Mutations in a minibinder designed against an Escherichia coli LysR family transcriptional regulator

Target sequence: MMKIEPSILPSLAWFALIVRAGSFSIAASEMGITRAALSQNLKSLEERLNTKLIYRTTRNMSLTEEGQRLYEVLVSALGQIDDAL

Starting binder, 68 residues: SVTEEEKKRAKSLVSEAIKDEDEFVKLVKENPLILFLLAYAVGILGMAGELTEEDKKVYKSVEKRLSQ

Co-folded model of the target and the binder:
Amino acid sequence: MMKIEPSILPSLAWFALIVRAGSFSIAASEMGITRAALSQNLKSLEERLNTKLIYRTTRNMSLTEEGQRLYEVLVSALGQIDDAL
Amino acid sequence: SVTEEEKKRAKSLVSEAIKDEDEFVKLVKENPLILFLLAYAVGILGMAGELTEEDKKVYKSVEKRLSQ
Repeated sequence: MMKIEPSILPSLAWFALIVRAGSFSIAASEMGITRAALSQNLKSLEERLNTKLIYRTTRNMSLTEEGQRLYEVLVSALGQIDDAL
Repeated sequence: SVTEEEKKRAKSLVSEAIKDEDEFVKLVKENPLILFLLAYAVGILGMAGELTEEDKKVYKSVEKRLSQ
């Protein structure tokens, strides 16, 4: 990612929230949006990054290696941004 | 689960956007990472069961205004 456009930033936050919730259904419910909207947002993010972040097999989800790495970076960034503000 | 610290930070950030949305939009334009923080804060409040309709409205308004 050579440049971060503002439109990607909410999608990164939503991804982090999905991982934290551990469930698409829980994340969607807590965010007050449909699962379809959340799923489409994730798909758009994955297309933009040209990488798969989450596998949705059966009733559970799992992170790809890339998804785990991205989540770790986002958690670290949240801490650094929070400290800087 | 959502900690008290996370809730306090999330409420503080959303409250700043509500208090003076115009100034908050200027801050986001200067530092787009604040939008990431605001989106995450809204999600945290939703998970804590403390997200209000006003919180949702200010987020949508800020997000929309960034494209103007």

The site was a largely hydrophobic, helical surface of the regulator. The binder's third helix lay across it, while Glu6 and Arg9 of its first helix formed salt bridges with target Arg20 and Asp82. All structures and binding outcomes here were computer predictions, not measurements. Each variant was made from, and compared with, the best design so far, called the reference. Mutated residues are always the binder's.

The first variant had isoleucine in place of Glu6, the partner of target Arg20. Once it was adopted, the binder was predicted to bind much more loosely. No reliable pose emerged, plausibly because isoleucine cannot pair with arginine's charge.

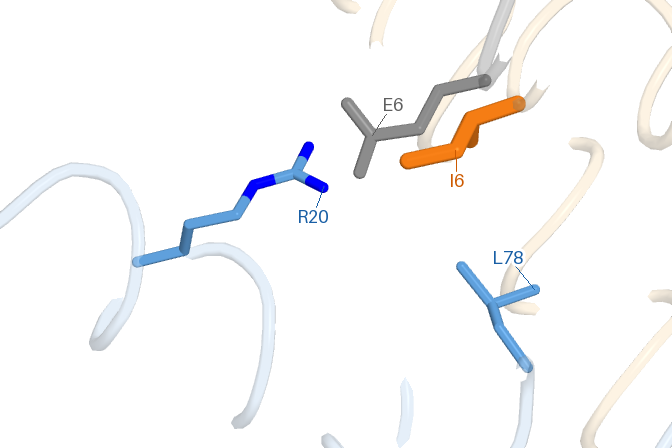
Isoleucine in place of Glu6 near target Arg20 and Leu78, with the old side chain gray, the new one orange and target residues blue. Only one of the repeated predictions is pictured each time, with dashes for its possible hydrogen bonds; the text counts only contacts that most of the models share.

Glutamine in place of Arg9 was combined with tyrosine in place of Leu33 and phenylalanine in place of Ile44. The original residues touched target Asp82, Ile81 and Arg20, respectively. With these introduced, predicted affinity fell. The pose was uncertain, so the effects of the lost charge and added bulk could not be separated.

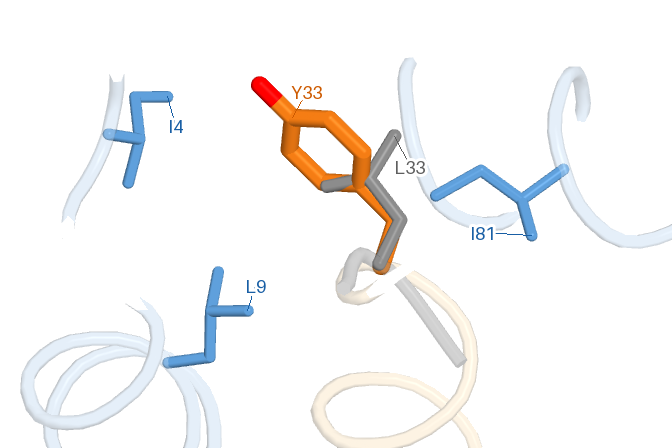
Tyrosine in place of Leu33, with target Ile4, Leu9 and Ile81.

Another variant carried leucine in place of Ile44, alanine in place of Gly46 and glutamate in place of Ser67. Ile44 lay against target Arg20, Gly46 grazed target Glu30, and Ser67 had no lasting contact. Predicted affinity stood above that of the reference, and all three mutations were kept. Leu44 reached target Leu17 as well as Arg20, and Ala46 met target Met31, although binder Met47 left Arg20. The added nonpolar packing probably helped, but neither mutation was tested alone.

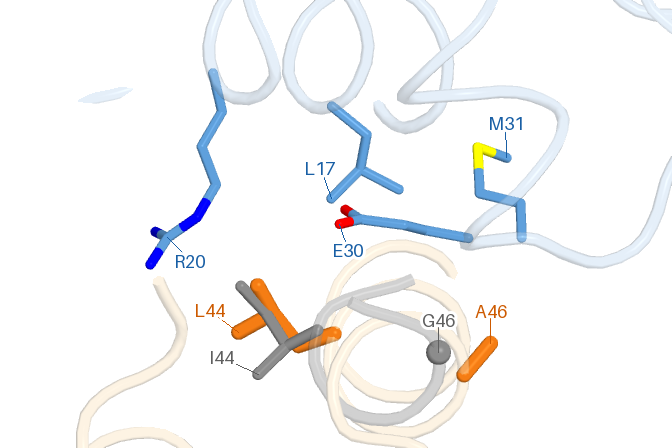
Leucine in place of Ile44 and alanine in place of Gly46, with target Leu17, Arg20, Glu30 and Met31.

The third helix then received glycine in place of Leu35, aspartate in place of Phe36 and phenylalanine in place of Tyr40. Leu35 covered target Leu9 and Pro10, and Phe36 sat among target Leu9, Leu12, Ala13, Leu74 and Leu78. Tyr40 touched target Ala16, Leu17 and Leu78 and hydrogen-bonded to Arg20. Modelled association was strongly disfavored relative to the reference, with no dependable pose. A charge in the hydrophobic pocket was a likely cause, as was a helix-weakening glycine.

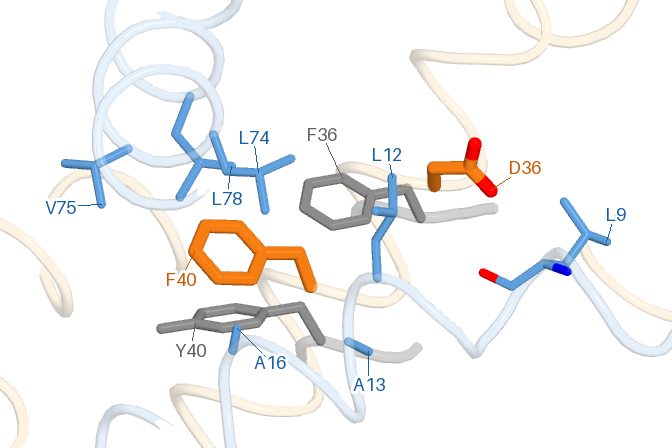
Phenylalanine in place of Tyr40 and aspartate in place of Phe36, with target Leu9, Leu12, Ala13, Ala16, Leu74 and Leu78.

Alanine in place of Leu37 shortened a side chain resting on target Ile81. Predicted binding came out much stronger, and this variant became the reference. Ala37 still touched Ile81, while binder Tyr40 lost its hydrogen bond to target Arg20. The contacts did not explain the gain; perhaps the smaller residue let the helix settle more comfortably.

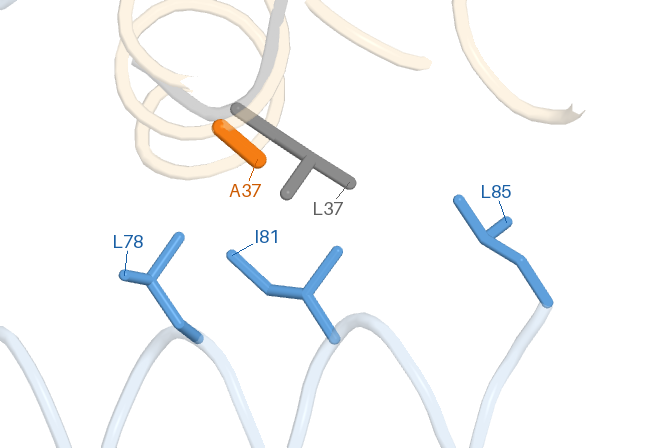
Alanine in place of Leu37, with target Leu78, Ile81 and Leu85.

Alanine in place of Glu6 came with tyrosine in place of Leu33 and valine in place of Leu35. Glu6 paired with target Arg20, Leu33 brushed target Ile4, Leu9 and Ile81, and Leu35 lay on target Leu9 and Pro10. This binder was predicted to bind far more loosely and could not be placed reliably. That matched the earlier removal of Glu6, though the other mutations may have contributed.

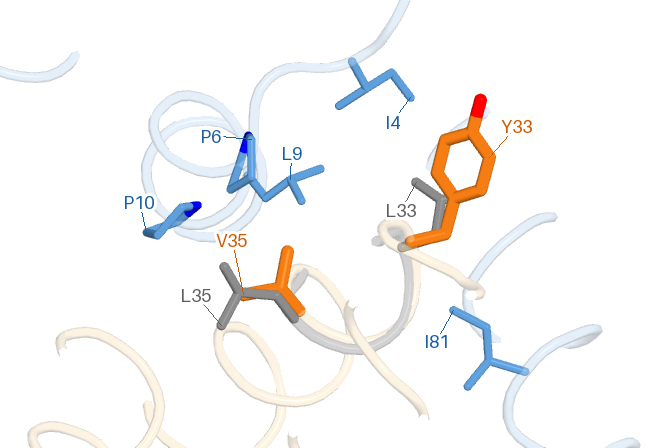
Tyrosine in place of Leu33 and valine in place of Leu35, laid onto the earlier pose, with target Ile4, Pro6, Leu9, Pro10 and Ile81.

Histidine in place of Arg9, tyrosine in place of Phe36 and lysine in place of Leu66 altered the bridge to target Asp82, the pocket residue and a position without steady contact. With these introduced, computed affinity fell. The binder shifted, and Tyr36 lay against target Ile4, Leu12, Val73 and Leu74. His9 touched target Leu78 and hydrogen-bonded to Asp82, and Lys66 met target Ser7. Binder Leu35 and Ala39 left target Pro10, and Tyr40 left target Leu17. The new hydroxyl may have suited the pocket poorly, but the salt bridge was lost too.

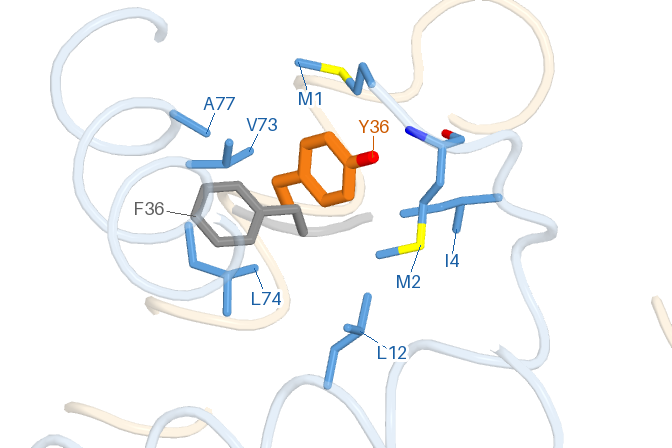
Tyrosine in place of Phe36, with the old binder laid onto the new pose, beside target Ile4, Leu12, Val73 and Leu74.

Aspartate in place of Phe36, the pocket residue, was next joined by glutamate in place of Val2 and leucine in place of Ala46. Val2 skimmed target Arg20, and Ala46 touched target Met31. Predicted affinity stood far below that of the reference, and no trustworthy pose was found. Burial of a carboxylate was again a plausible cause.

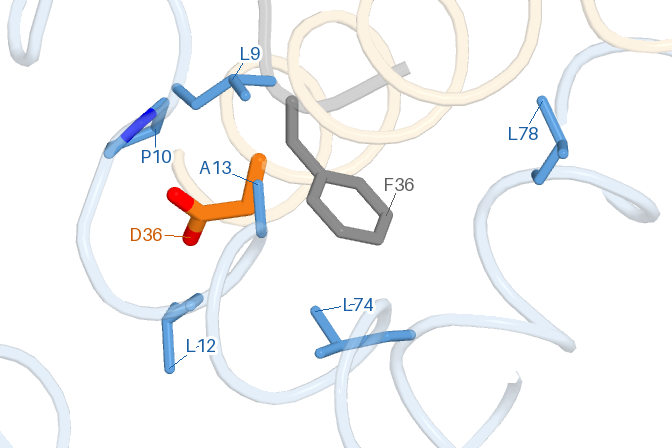
Aspartate in place of Phe36, with target Leu9, Pro10, Leu12, Ala13, Leu74 and Leu78.

Leucine in place of Ile34 accompanied glutamate in place of Phe36 and histidine in place of Tyr40. Ile34 grazed target Ile81, while the two rings covered the pocket and target Ala16 and Leu17. Modelled association was heavily disfavored. In a shifted pose, Glu36 hydrogen-bonded to the backbone of target Ser11, Leu12 and Ala13, His40 retained target Leu17 and Leu78, and Leu34 reached target Leu85. The new bonds apparently could not offset the lost aromatic packing and a broken bridge from binder Arg9 to target Asp82.

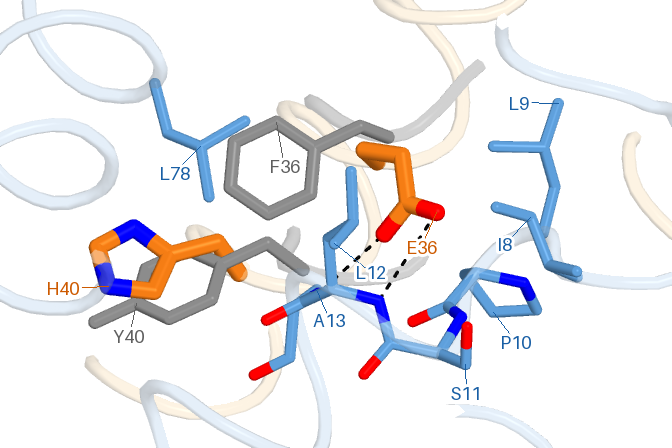
Glutamate in place of Phe36 and histidine in place of Tyr40, with target Pro10, Ser11, Leu12, Ala13 and Leu78.

Lysine in place of Arg9 changed only the partner of target Asp82. Predicted binding came out about equal to the reference, which was retained. Lys9 preserved both the packing and the salt bridge, suggesting that either positive side chain could serve.

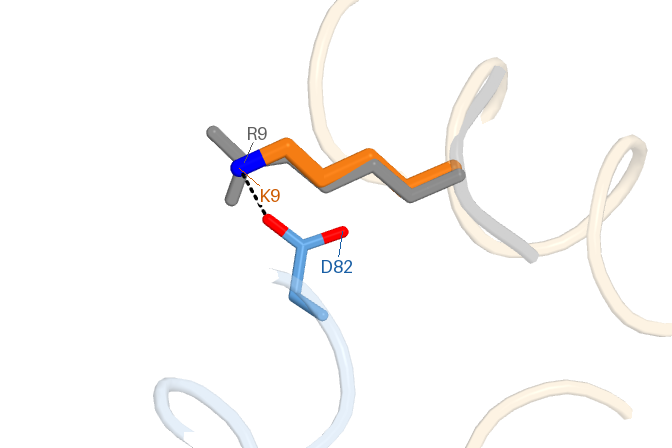
Lysine in place of Arg9, with target Asp82.

A further variant had aspartate in place of Glu16, methionine in place of Leu33 and glutamine in place of Leu44. Glu16 had no steady contact, Leu33 only brushed the target, and Leu44 lay on target Leu17 and Arg20. The binder was predicted to bind as before, and the reference stayed. Asp16 remained free, and Met33 and Gln44 made only glancing contacts. Binder Tyr40 gained target Ala13, perhaps compensating for the lighter packing at position 44.

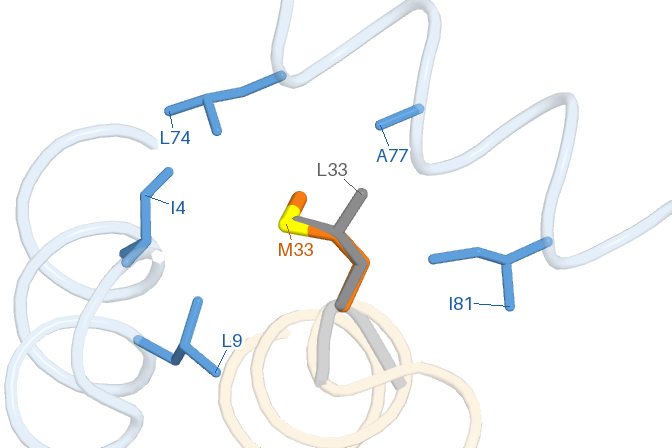
Methionine in place of Leu33, with target Ile4, Leu9, Leu74, Ala77 and Ile81.

Glutamine in place of Leu44 was also tested with leucine in place of Met47 and threonine in place of Leu66. Leu44 touched target Leu17 and Arg20, Met47 packed against target Glu30 and shared a backbone hydrogen bond with it, and Leu66 had no stable contact. Predicted affinity fell sharply. Gln44 only grazed Leu17, and Leu47 touched target Arg20, Ala21 and Glu30 without the hydrogen bond. Binder Leu35, Ala39 and Ala46 also lost contacts. Since Gln44 had been tolerated before, the change at 47 was the likelier cause, though unproven.

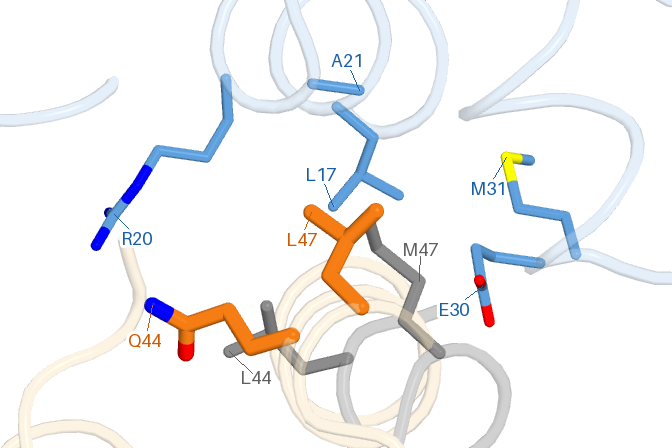
Leucine in place of Met47 and glutamine in place of Leu44, with target Leu17, Arg20, Ala21, Glu30 and Met31.

Phenylalanine in place of Leu44 put a ring where leucine met target Leu17 and Arg20. Computed affinity stood below that of the reference. Phe44 kept only Arg20, binder Met47 picked up target Leu17 and Met31, and binder Ser1 lost its backbone hydrogen bond to Arg20. The ring may have been too bulky for this spot.

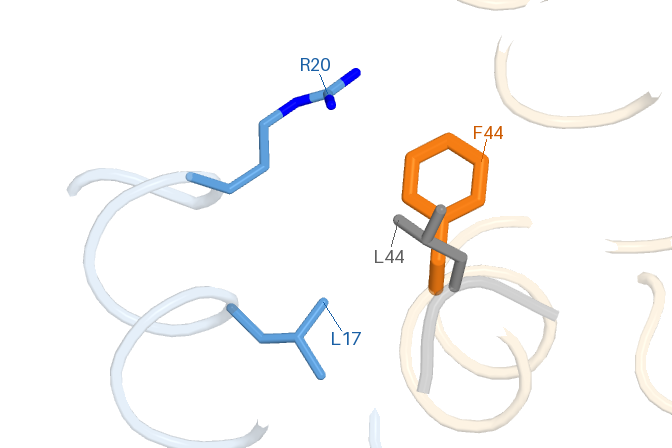
Phenylalanine in place of Leu44, with target Leu17 and Arg20.

Tyrosine in place of Leu33, which lightly touched target Ile4, Leu9 and Ile81, was then tested alone. Predicted association was disfavored relative to the reference. Tyr33 packed against Ile4 and Leu9, so the added contact brought no benefit, and the cause of the decline was unclear.

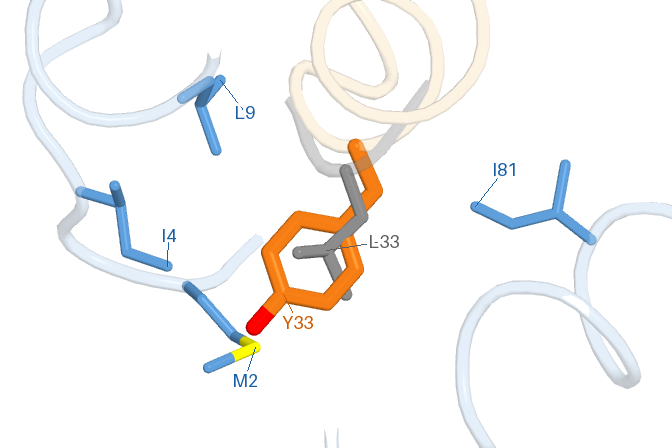
Tyrosine in place of Leu33, with target Met2, Ile4, Leu9 and Ile81.

Isoleucine in place of Glu16 was combined with isoleucine in place of Val25 and leucine in place of Glu63. Of the original residues, only Glu63 approached the target steadily, grazing Pro10. Predicted binding came out stronger, and all three mutations were carried forward. Ile16 reached target Leu85, Ile25 stayed off the interface, and Leu63 still grazed Pro10. Binder Leu35 left Pro10, and Arg9 lost its packing on target Asp82 but kept the bridge. The new hydrophobic contact was the most evident explanation, although it was not isolated.

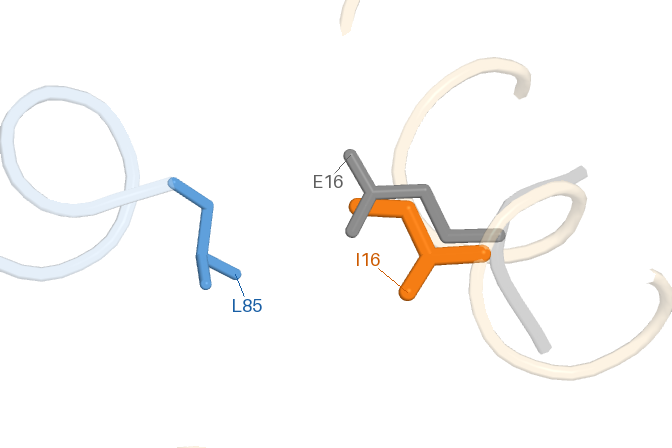
Isoleucine in place of Glu16, with target Leu85.

Isoleucine in place of Arg9, glutamate in place of Ile16 and isoleucine in place of Leu44 changed the partners of target Asp82, of Leu85, and of Leu17 and Arg20, respectively. The binder was predicted to bind much more loosely. Ile44 preserved leucine's contacts, but Ile9 touched Asp82 without a salt bridge and Glu16 made no lasting contact. Those losses in the first helix probably accounted for the result.

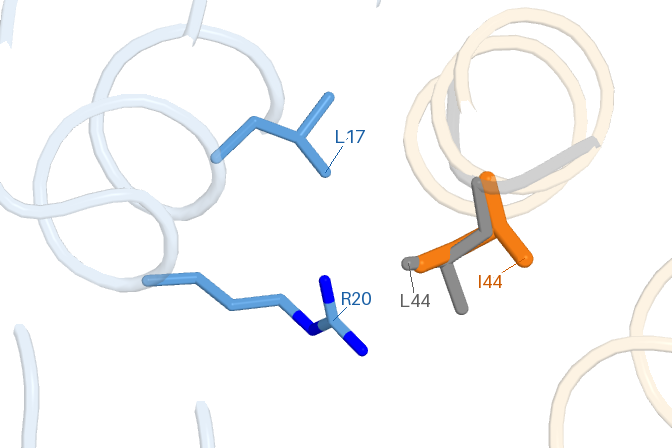
Isoleucine in place of Leu44, with target Leu17 and Arg20.

The best design carried Ile16, Ile25, Ala37, Leu44, Ala46, Leu63 and Glu67. It had a confidently modelled interface and was predicted to bind far better than the start.

Final binder: SVTEEEKKRAKSLVSIAIKDEDEFIKLVKENPLILFALAYAVGLLAMAGELTEEDKKVYKSVLKRLEQ

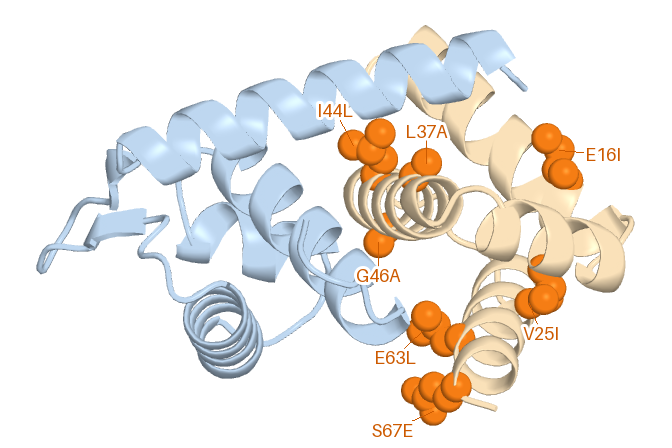
The final complex, with the target pale blue, the binder pale orange and side chains that differ from the start as orange spheres.

Overall, the predictions favored a hydrophobic third helix flanked by salt bridges. Binder Phe36 filled the pocket of target Leu9, Leu12, Ala13, Leu74 and Leu78, with binder Tyr40 on target Leu17 and binder Leu35 and Ala39 around target Leu9 and Pro10. The favored charges were glutamate at binder position 6, facing target Arg20, and arginine or lysine at 9, facing target Asp82. Alanine at 37, against target Ile81, gave the clearest single gain. With less certainty, the predictions also favored binder Ile16 on target Leu85, Leu44 on target Leu17, and Ala46 and Met47 by target Met31. They argued against removing either salt bridge, placing an acidic or hydroxyl-bearing side chain at 36, or introducing an aromatic ring at 33 or 44.